Side-chain changes in a minibinder against a STAS/SEC14 domain-containing protein

Target, a STAS/SEC14 domain-containing protein: MISISHENDYIQTAVFGEFTLQDYREFEQAVLYQSEFHGPVALLFDLHEMLSYTLDMALEEIKFVRAHGKIFQRVAVVSSDQWVTWSAWISRLFTDAEIGMFTDADDAKTWLAQESAPDGSN

Starting minibinder, 67 residues: SAREERILRELEPLFKEAAEKKGDEFERIYLQPRAQADMNDEKERYIMRGLEAGYAYLLKLRRERGQ

This is the structural model for those sequences.
């Protein structure tokens, strides 16, 4: 089950229980909509309550990110699980997005609110 | 099964492509300490197979370019 909320500056998502391919397709539509109207997407991806995900979902995610290489600007991943954390590091292999890893959603939100270093202000 | 064959045909090329594009970063992530994959979990098995295929391909490219 996935919860998706469009905030002003980012998409807030949370996964509970199994993250299915159907849940991922709902997520895809939300991301595509956001990027169409607001440009590259910042994402809070709260996986702390996720119990499992399917191989079909993982494959679809990789294909989506490759097909839309610039759709994500920043992704904050929230989890305490070692496999999930390592999987998020694996995600860096398929995207140029800035990926931050957190165990606390409030830290993730704080990081997403910061001005990005790539803005070239220096 | 047909599903498994489709997944393997799609998965390995994706990781090999990533290994070629990311090079040393792929190696660092592959070699990092991590929780052991649960071989009873389908996604963990196949993700590890993808990473292994990608790393083997990276080593092959390095031999071809470094020799």
């Amino acid at each position: 089950m996935i919860s998706i909320s469009h905030e002003n500056d980012y998409i807030q998502t949370a996964v509970f229980g199994e993250f299915t391919l159907q849940d991922y397709r709902e997520f895809e539509q939300a991301v595509l909509y956001q990027s169409e109207f607001h440009g590259p997407v910042a994402l809070l991806f709260d996986l702390h309550e996720m119990l499992s995900y399917t191989l079909d979902m993982a494959l679809e995610e990789i294909k989506f990110v490759r097909a839309h290489g610039k759709i994500f600007q920043r992704v904050a991943v929230v989890s305490s699980d070692q496999w999930v954390t390592w999987s998020a590091w694996i995600s860096r292999l398929f995207t140029d997005a800035e990926i931050g890893m957190f165990t606390d959603a409030d830290d993730a939100k704080t990081w997403l609110a910061q001005e990005s270093a790539p803005d070239g202000s220096n | 099964s047909a599903r498994e064959e489709r997944i393997l045909r799609e998965l390995e090329p994706l990781f090999k492509e990533a290994a070629e594009k990311k090079g040393d970063e792929f190696e660092r992530i592959y070699l990092q300490p991590r929780a052991q994959a649960d071989m009873n979990d389908e996604k963990e098995r196949y993700i590890m197979r993808g990473l292994e295929a990608g790393y083997a391909y990276l080593l092959k490219l390095r031999r071809e370019r470094g020799q």

The site was a largely helical, hydrophobic surface of the target, formed by Leu55, Leu59, Ile62, Trp83, Trp86, Ile90, Leu93 and Phe94, with charged residues alongside. The binder's first helix ran past Leu59 and Phe94, its second lay against Leu93 and Trp86, and its third covered Leu55 and both tryptophans. Throughout, residues numbered 53 or higher are the target's, and lower numbers are the binder's.

All structures and binding effects described here were predicted by computation, not measured in a laboratory. Each variant was made from, and compared with, the current lead, which was initially the starting design.

1. Tyrosine in place of Phe15, with glutamine in place of Glu17, both in the binder's first helix, was computed to be unfavorable. Tyr15 kept the target's Phe94 but lost Ile62, while Gln17 reduced a salt bridge with Arg66 to a neutral hydrogen bond and packing. Either a hydroxyl in greasy surroundings or the missing charge could have been responsible.

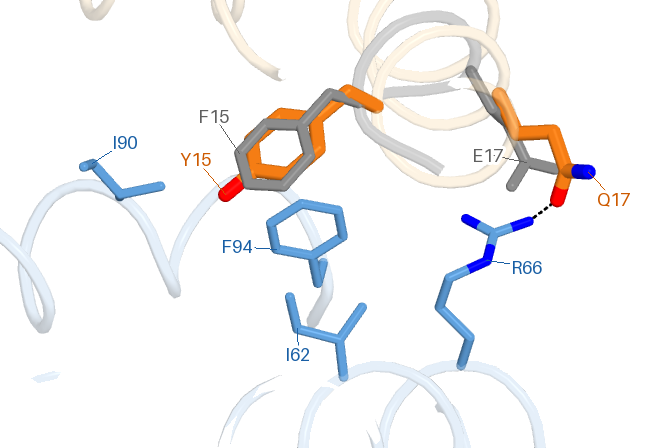
Tyrosine in place of Phe15 and glutamine in place of Glu17, with old side chains gray, new ones orange, and target residues Ile62, Arg66, Ile90 and Phe94 blue. Each close-up shows one of several predicted models, with close polar atoms joined by dashes; some don't hold up in repeat predictions, and the text doesn't count them.

2. Asparagine in place of Glu17, together with phenylalanine in place of Lys43 in the third helix, was expected to hurt. The salt bridge to the target's Arg66 again became a hydrogen bond. Phe43 added contacts with Ala58 and Trp83, but the binder's Ile47 came off Trp83, so the ring may have displaced a neighbor. Neither mutation could be blamed alone.

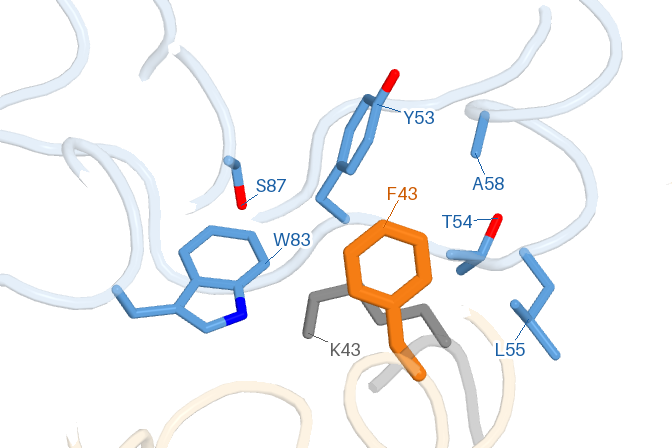
Phenylalanine in place of Lys43, near the target's Tyr53, Leu55, Ala58 and Trp83.

3. Valine in place of Gln32, in the second helix, was computed to be neutral. The glutamine had only grazed the target's Trp86 and Trp89, and valine merely brushed Trp86, so there was probably little to gain or lose. The starting design remained the current lead.

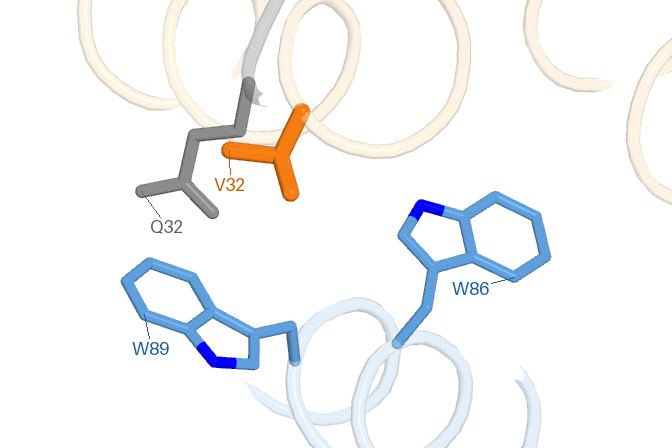
Valine in place of Gln32, beside the target's Trp86 and Trp89.

4. Arginine in place of Lys43, with methionine in place of Ile47, was computed to be strongly favorable. Lys43 had rested against the target's Tyr53 and Leu55, whereas arginine hydrogen-bonded to the Tyr53 backbone and lay against Trp83. One turn along the third helix, Met47 kept isoleucine's contact with Trp83 and also reached Ile62 and Trp86. Arginine's flat, hydrogen-donating tip suits a backbone carbonyl next to an aromatic ring, and flexible methionine can fill spaces that branched isoleucine cannot. Their shares of the gain were not separated, and both were carried forward in the current lead.

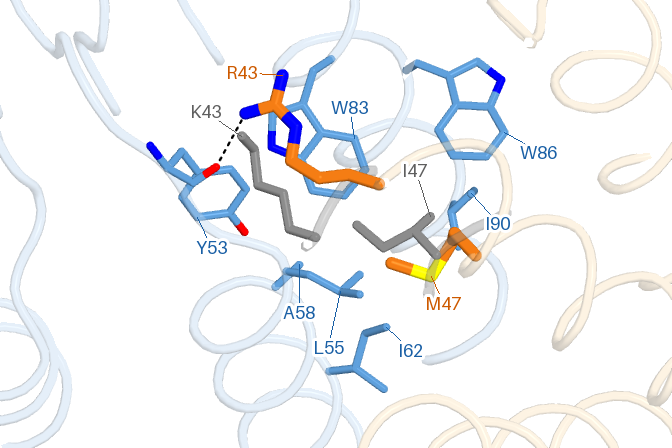
Arginine in place of Lys43 and methionine in place of Ile47, with the target's Tyr53, Ile62, Trp83 and Trp86.

5. Valine in place of Arg43 was expected to hurt badly. It touched the target's Tyr53, Thr54 and Leu55 but gave up both the backbone hydrogen bond and Trp83. A short hydrocarbon apparently could not replace arginine's reach and polar tip.

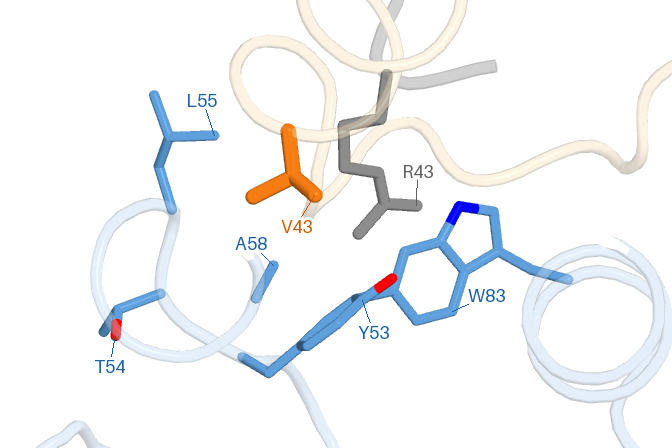
Valine in place of Arg43, near the target's Tyr53, Thr54, Leu55 and Trp83.

6. Phenylalanine in place of Arg43 was computed to be very unfavorable. The ring kept the target's Trp83 and spread over Tyr53, Leu55, Ala58, Trp86 and Ser87, yet could not bond to the Tyr53 backbone. Taken with the valine result, this suggested that the polar interaction mattered more here than broad packing.

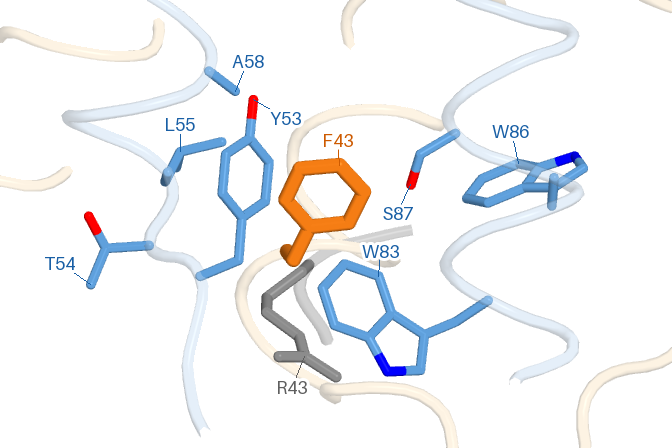
Phenylalanine in place of Arg43, among the target's Tyr53, Leu55, Trp83 and Trp86.

7. With valine in place of Ile29 in the second helix and glutamine in place of Glu44 in the third, little change was expected. Val29 stayed on the target's Leu93 and traded Arg92 for packing and a backbone hydrogen bond with Trp89. Gln44 still hydrogen-bonded to Gln82 and touched Trp83 and Trp86, so a negative charge seemed unnecessary there. Neither mutation was kept.

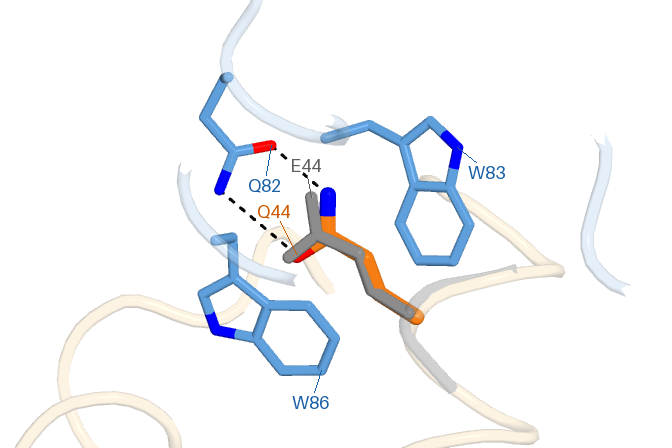
Glutamine in place of Glu44, with the target's Gln82, Trp83 and Trp86.

8. Glutamate in place of Ala18 and asparagine in place of Lys22, late in the first helix, were together computed to be unfavorable. Glu18 gained a salt bridge with the target's Arg66 but left Leu93. Lys22 had touched Leu93, paired with Asp96 and bonded to the backbones of Arg92 and Thr95, while the shorter asparagine made no lasting contact. That loss may have outweighed the new salt bridge, though a charge beside Phe94 could also have been costly.

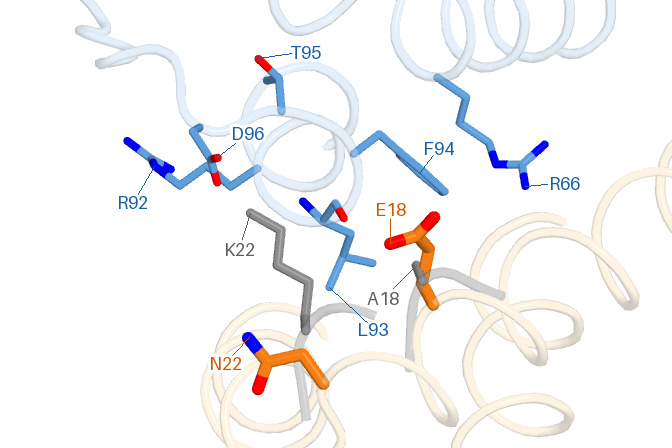
Glutamate in place of Ala18 and asparagine in place of Lys22, near the target's Arg66, Leu93, Phe94 and Asp96.

9. Arginine in place of Leu11, in the first helix, was expected to hurt severely. Leucine had sat against the target's Leu59, and the variant could not be placed reliably on the target. Burying a charge plausibly disrupted the interface or the binder's own fold.

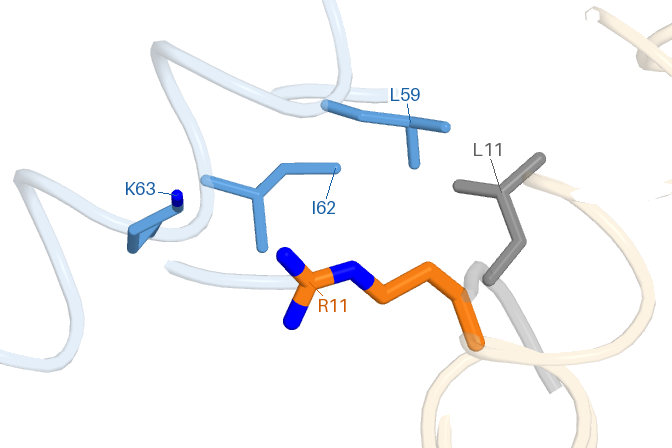
Arginine in place of Leu11, with the target's Leu59, Ile62 and Lys63.

10. Glutamate in place of Leu51, in the third helix, was computed to be highly unfavorable. The leucine had only skimmed the target's Leu93, yet the variant gave no trustworthy bound arrangement. So faint a contact did not explain the penalty, and Leu51 may instead have supported the binder's hydrophobic core.

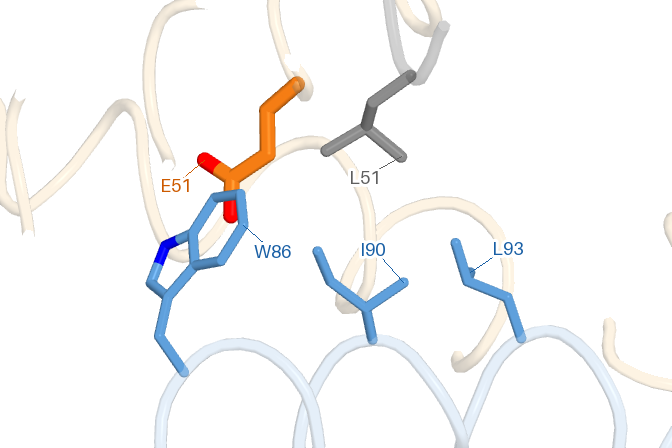
Glutamate in place of Leu51, overlaid on the earlier design's pose, near the target's Trp86, Ile90 and Leu93.

11. Glutamine in place of Lys22 was expected neither to help nor to hurt, and was not retained. It lost the salt bridge with the target's Asp96 and lysine's backbone bonds, but stayed against Leu93 and hydrogen-bonded to that residue's backbone. Compared with asparagine in variant 8, this hinted that reach mattered more than charge.

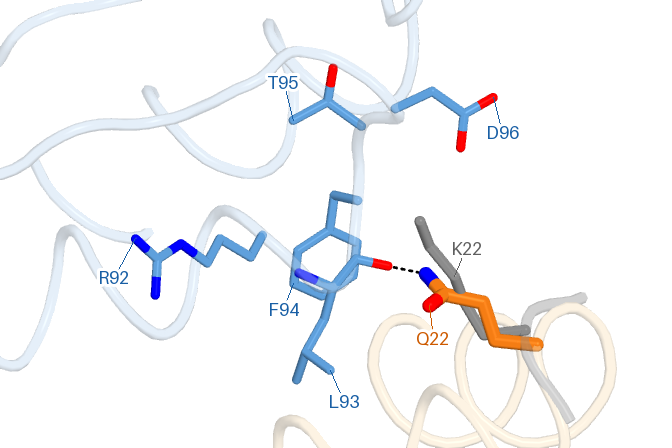
Glutamine in place of Lys22, alongside target residues Arg92 through Asp96.

12. Aspartate in place of Glu10, in the first helix, was computed to make little difference. The shorter acid still touched the target's Leu59 but no longer paired with Lys63, and the binder's Arg3 lost its salt bridge to Asp56. Such pairs often contribute little when water competes for them. Glu10 stayed.

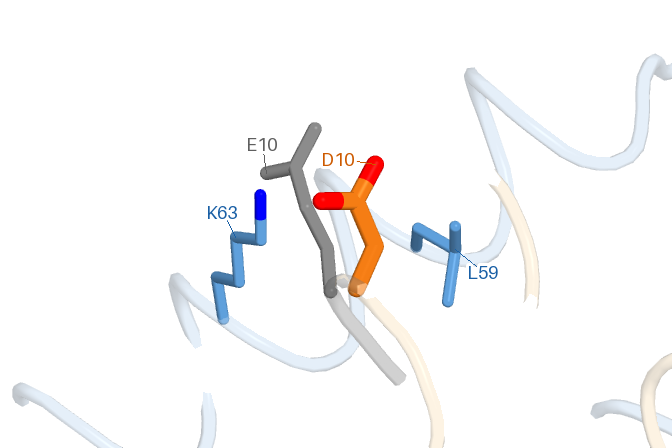
Aspartate in place of Glu10, beside the target's Leu59 and Lys63.

13. Valine in place of Phe26, in the second helix, was expected to hurt. Both side chains touched the target's Leu93, so the contacts offered no clear explanation. Valine's smaller volume or poorer fit to a helix might have mattered.

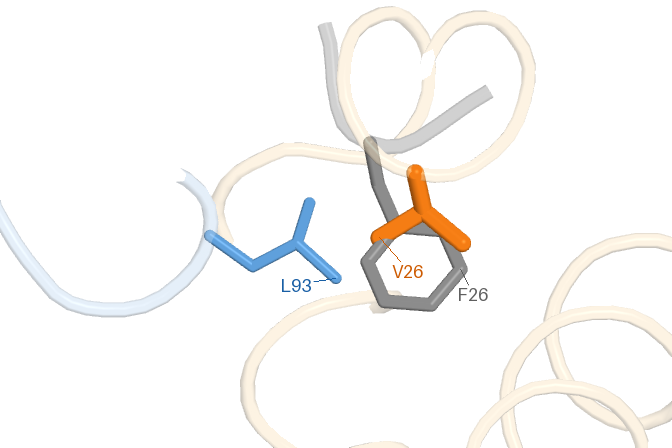
Valine in place of Phe26, next to the target's Leu93.

14. Alanine in place of Pro33, also in the second helix, was computed to be favorable, and this variant became the current lead. Like proline, alanine made a backbone hydrogen bond to the target's Trp86 and nestled against Trp86 and Ile90. Elsewhere, the binder's Leu51 gained those same partners, while Gln36 left Trp89. Removing the rigid proline may have let the helices settle differently.

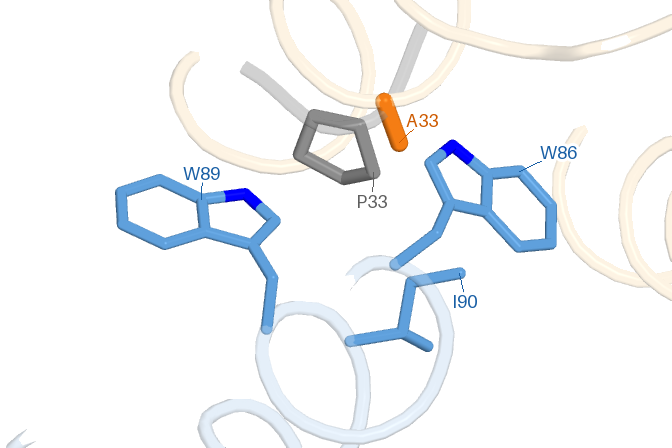
Alanine in place of Pro33, with the target's Trp86, Trp89 and Ile90.

15. Threonine in place of Ala18, combined with arginine in place of Glu44, was computed to be unfavorable. Thr18 kept the target's Phe94 and added packing on Leu93 and a hydrogen bond to its backbone, while Arg44 retained glutamate's partners. However, the binder's Gln36, Ala37 and Asp38 lost contacts with Gln82 or Trp86. Disturbance around that loop was a possible cause, though neither mutation was tested alone.

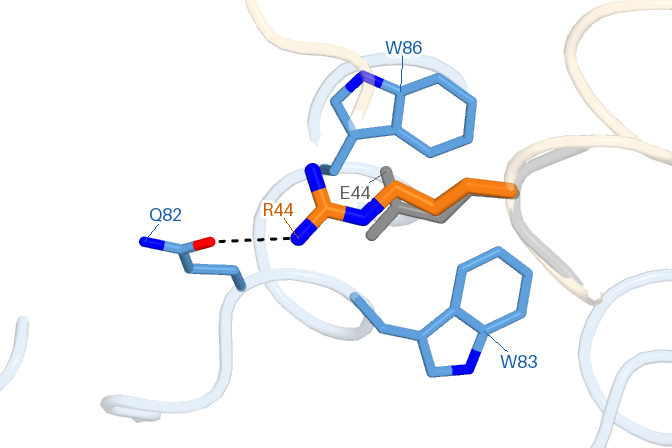
Arginine in place of Glu44, near the target's Gln82, Trp83 and Trp86.

16. Valine in place of Gln32, with proline in place of Ala33, was computed to be roughly neutral and was not adopted. Val32 kept the target's Trp89, and Pro33 added it to alanine's contacts, while the binder's Leu51 lost Trp86. The extra Trp89 packing may have offset proline's return, so alanine's advantage seemed to depend on its neighbor.

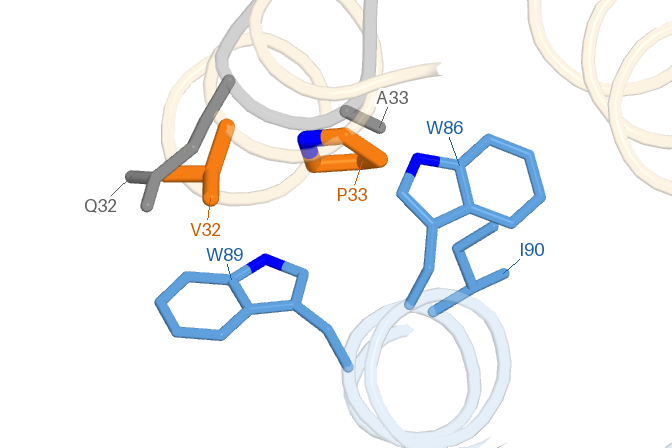
Valine in place of Gln32 and proline in place of Ala33, beside the target's Trp86, Trp89 and Ile90.

17. Lysine in place of Arg43, with phenylalanine in place of Met47, was expected to hurt. Lys43 preserved the bond to the target's Tyr53 backbone and the Trp83 contact, and Phe47 added Leu55 and Ala58 to methionine's partners. These contacts did not account for the decline. A rigid ring may have fitted less comfortably, or lysine may have been a poor substitute for arginine's flat tip.

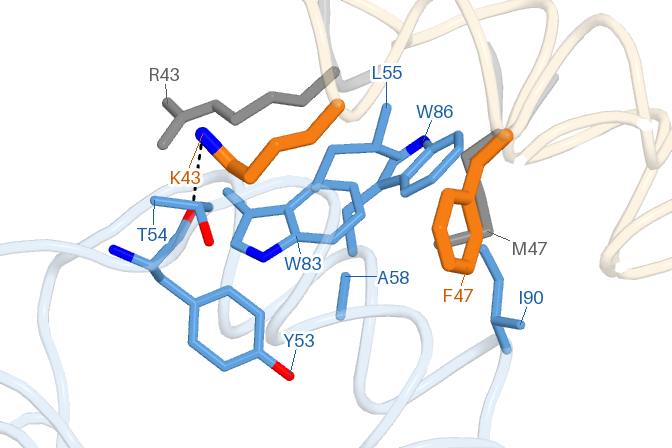
Lysine in place of Arg43 and phenylalanine in place of Met47, with the target's Tyr53, Leu55, Ala58, Trp83 and Trp86.

The best design overall was variant 14, predicted to be far more favorable than the start. It carried alanine in place of Pro33, arginine in place of Lys43 and methionine in place of Ile47.

Final sequence: SAREERILRELEPLFKEAAEKKGDEFERIYLQARAQADMNDERERYMMRGLEAGYAYLLKLRRERGQ

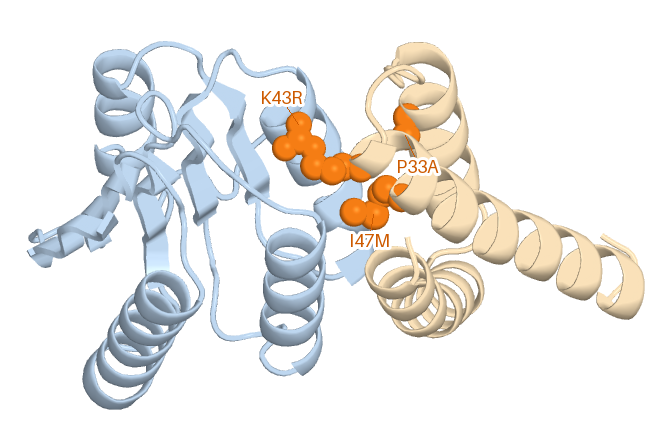
The whole final complex, with the target pale blue, the binder pale orange, and side chains that differ from the start as orange spheres.

Against this target, the predictions favored arginine at binder position 43, linking the target's Tyr53 backbone and Trp83, together with flexible methionine at 47 against Ile62, Trp83 and Trp86. They also favored leucines at 11 and 51, phenylalanine at 26 against Leu93, and alanine at 33 when glutamine preceded it. Support for the binder's Phe15, a small Ala18 and Glu17 paired with the target's Arg66 was weaker, because it came only from double mutations. Position 22 accepted lysine or glutamine, and positions 10, 29, 32 and 44 tolerated modest changes.

The predictions ran most strongly against a charge at 11 or 51 and a hydrophobic replacement for Arg43. Extra contacts alone were a poor guide, since variants with phenylalanine at 43 or 47 touched more of the target at those positions and were still computed to be unfavorable.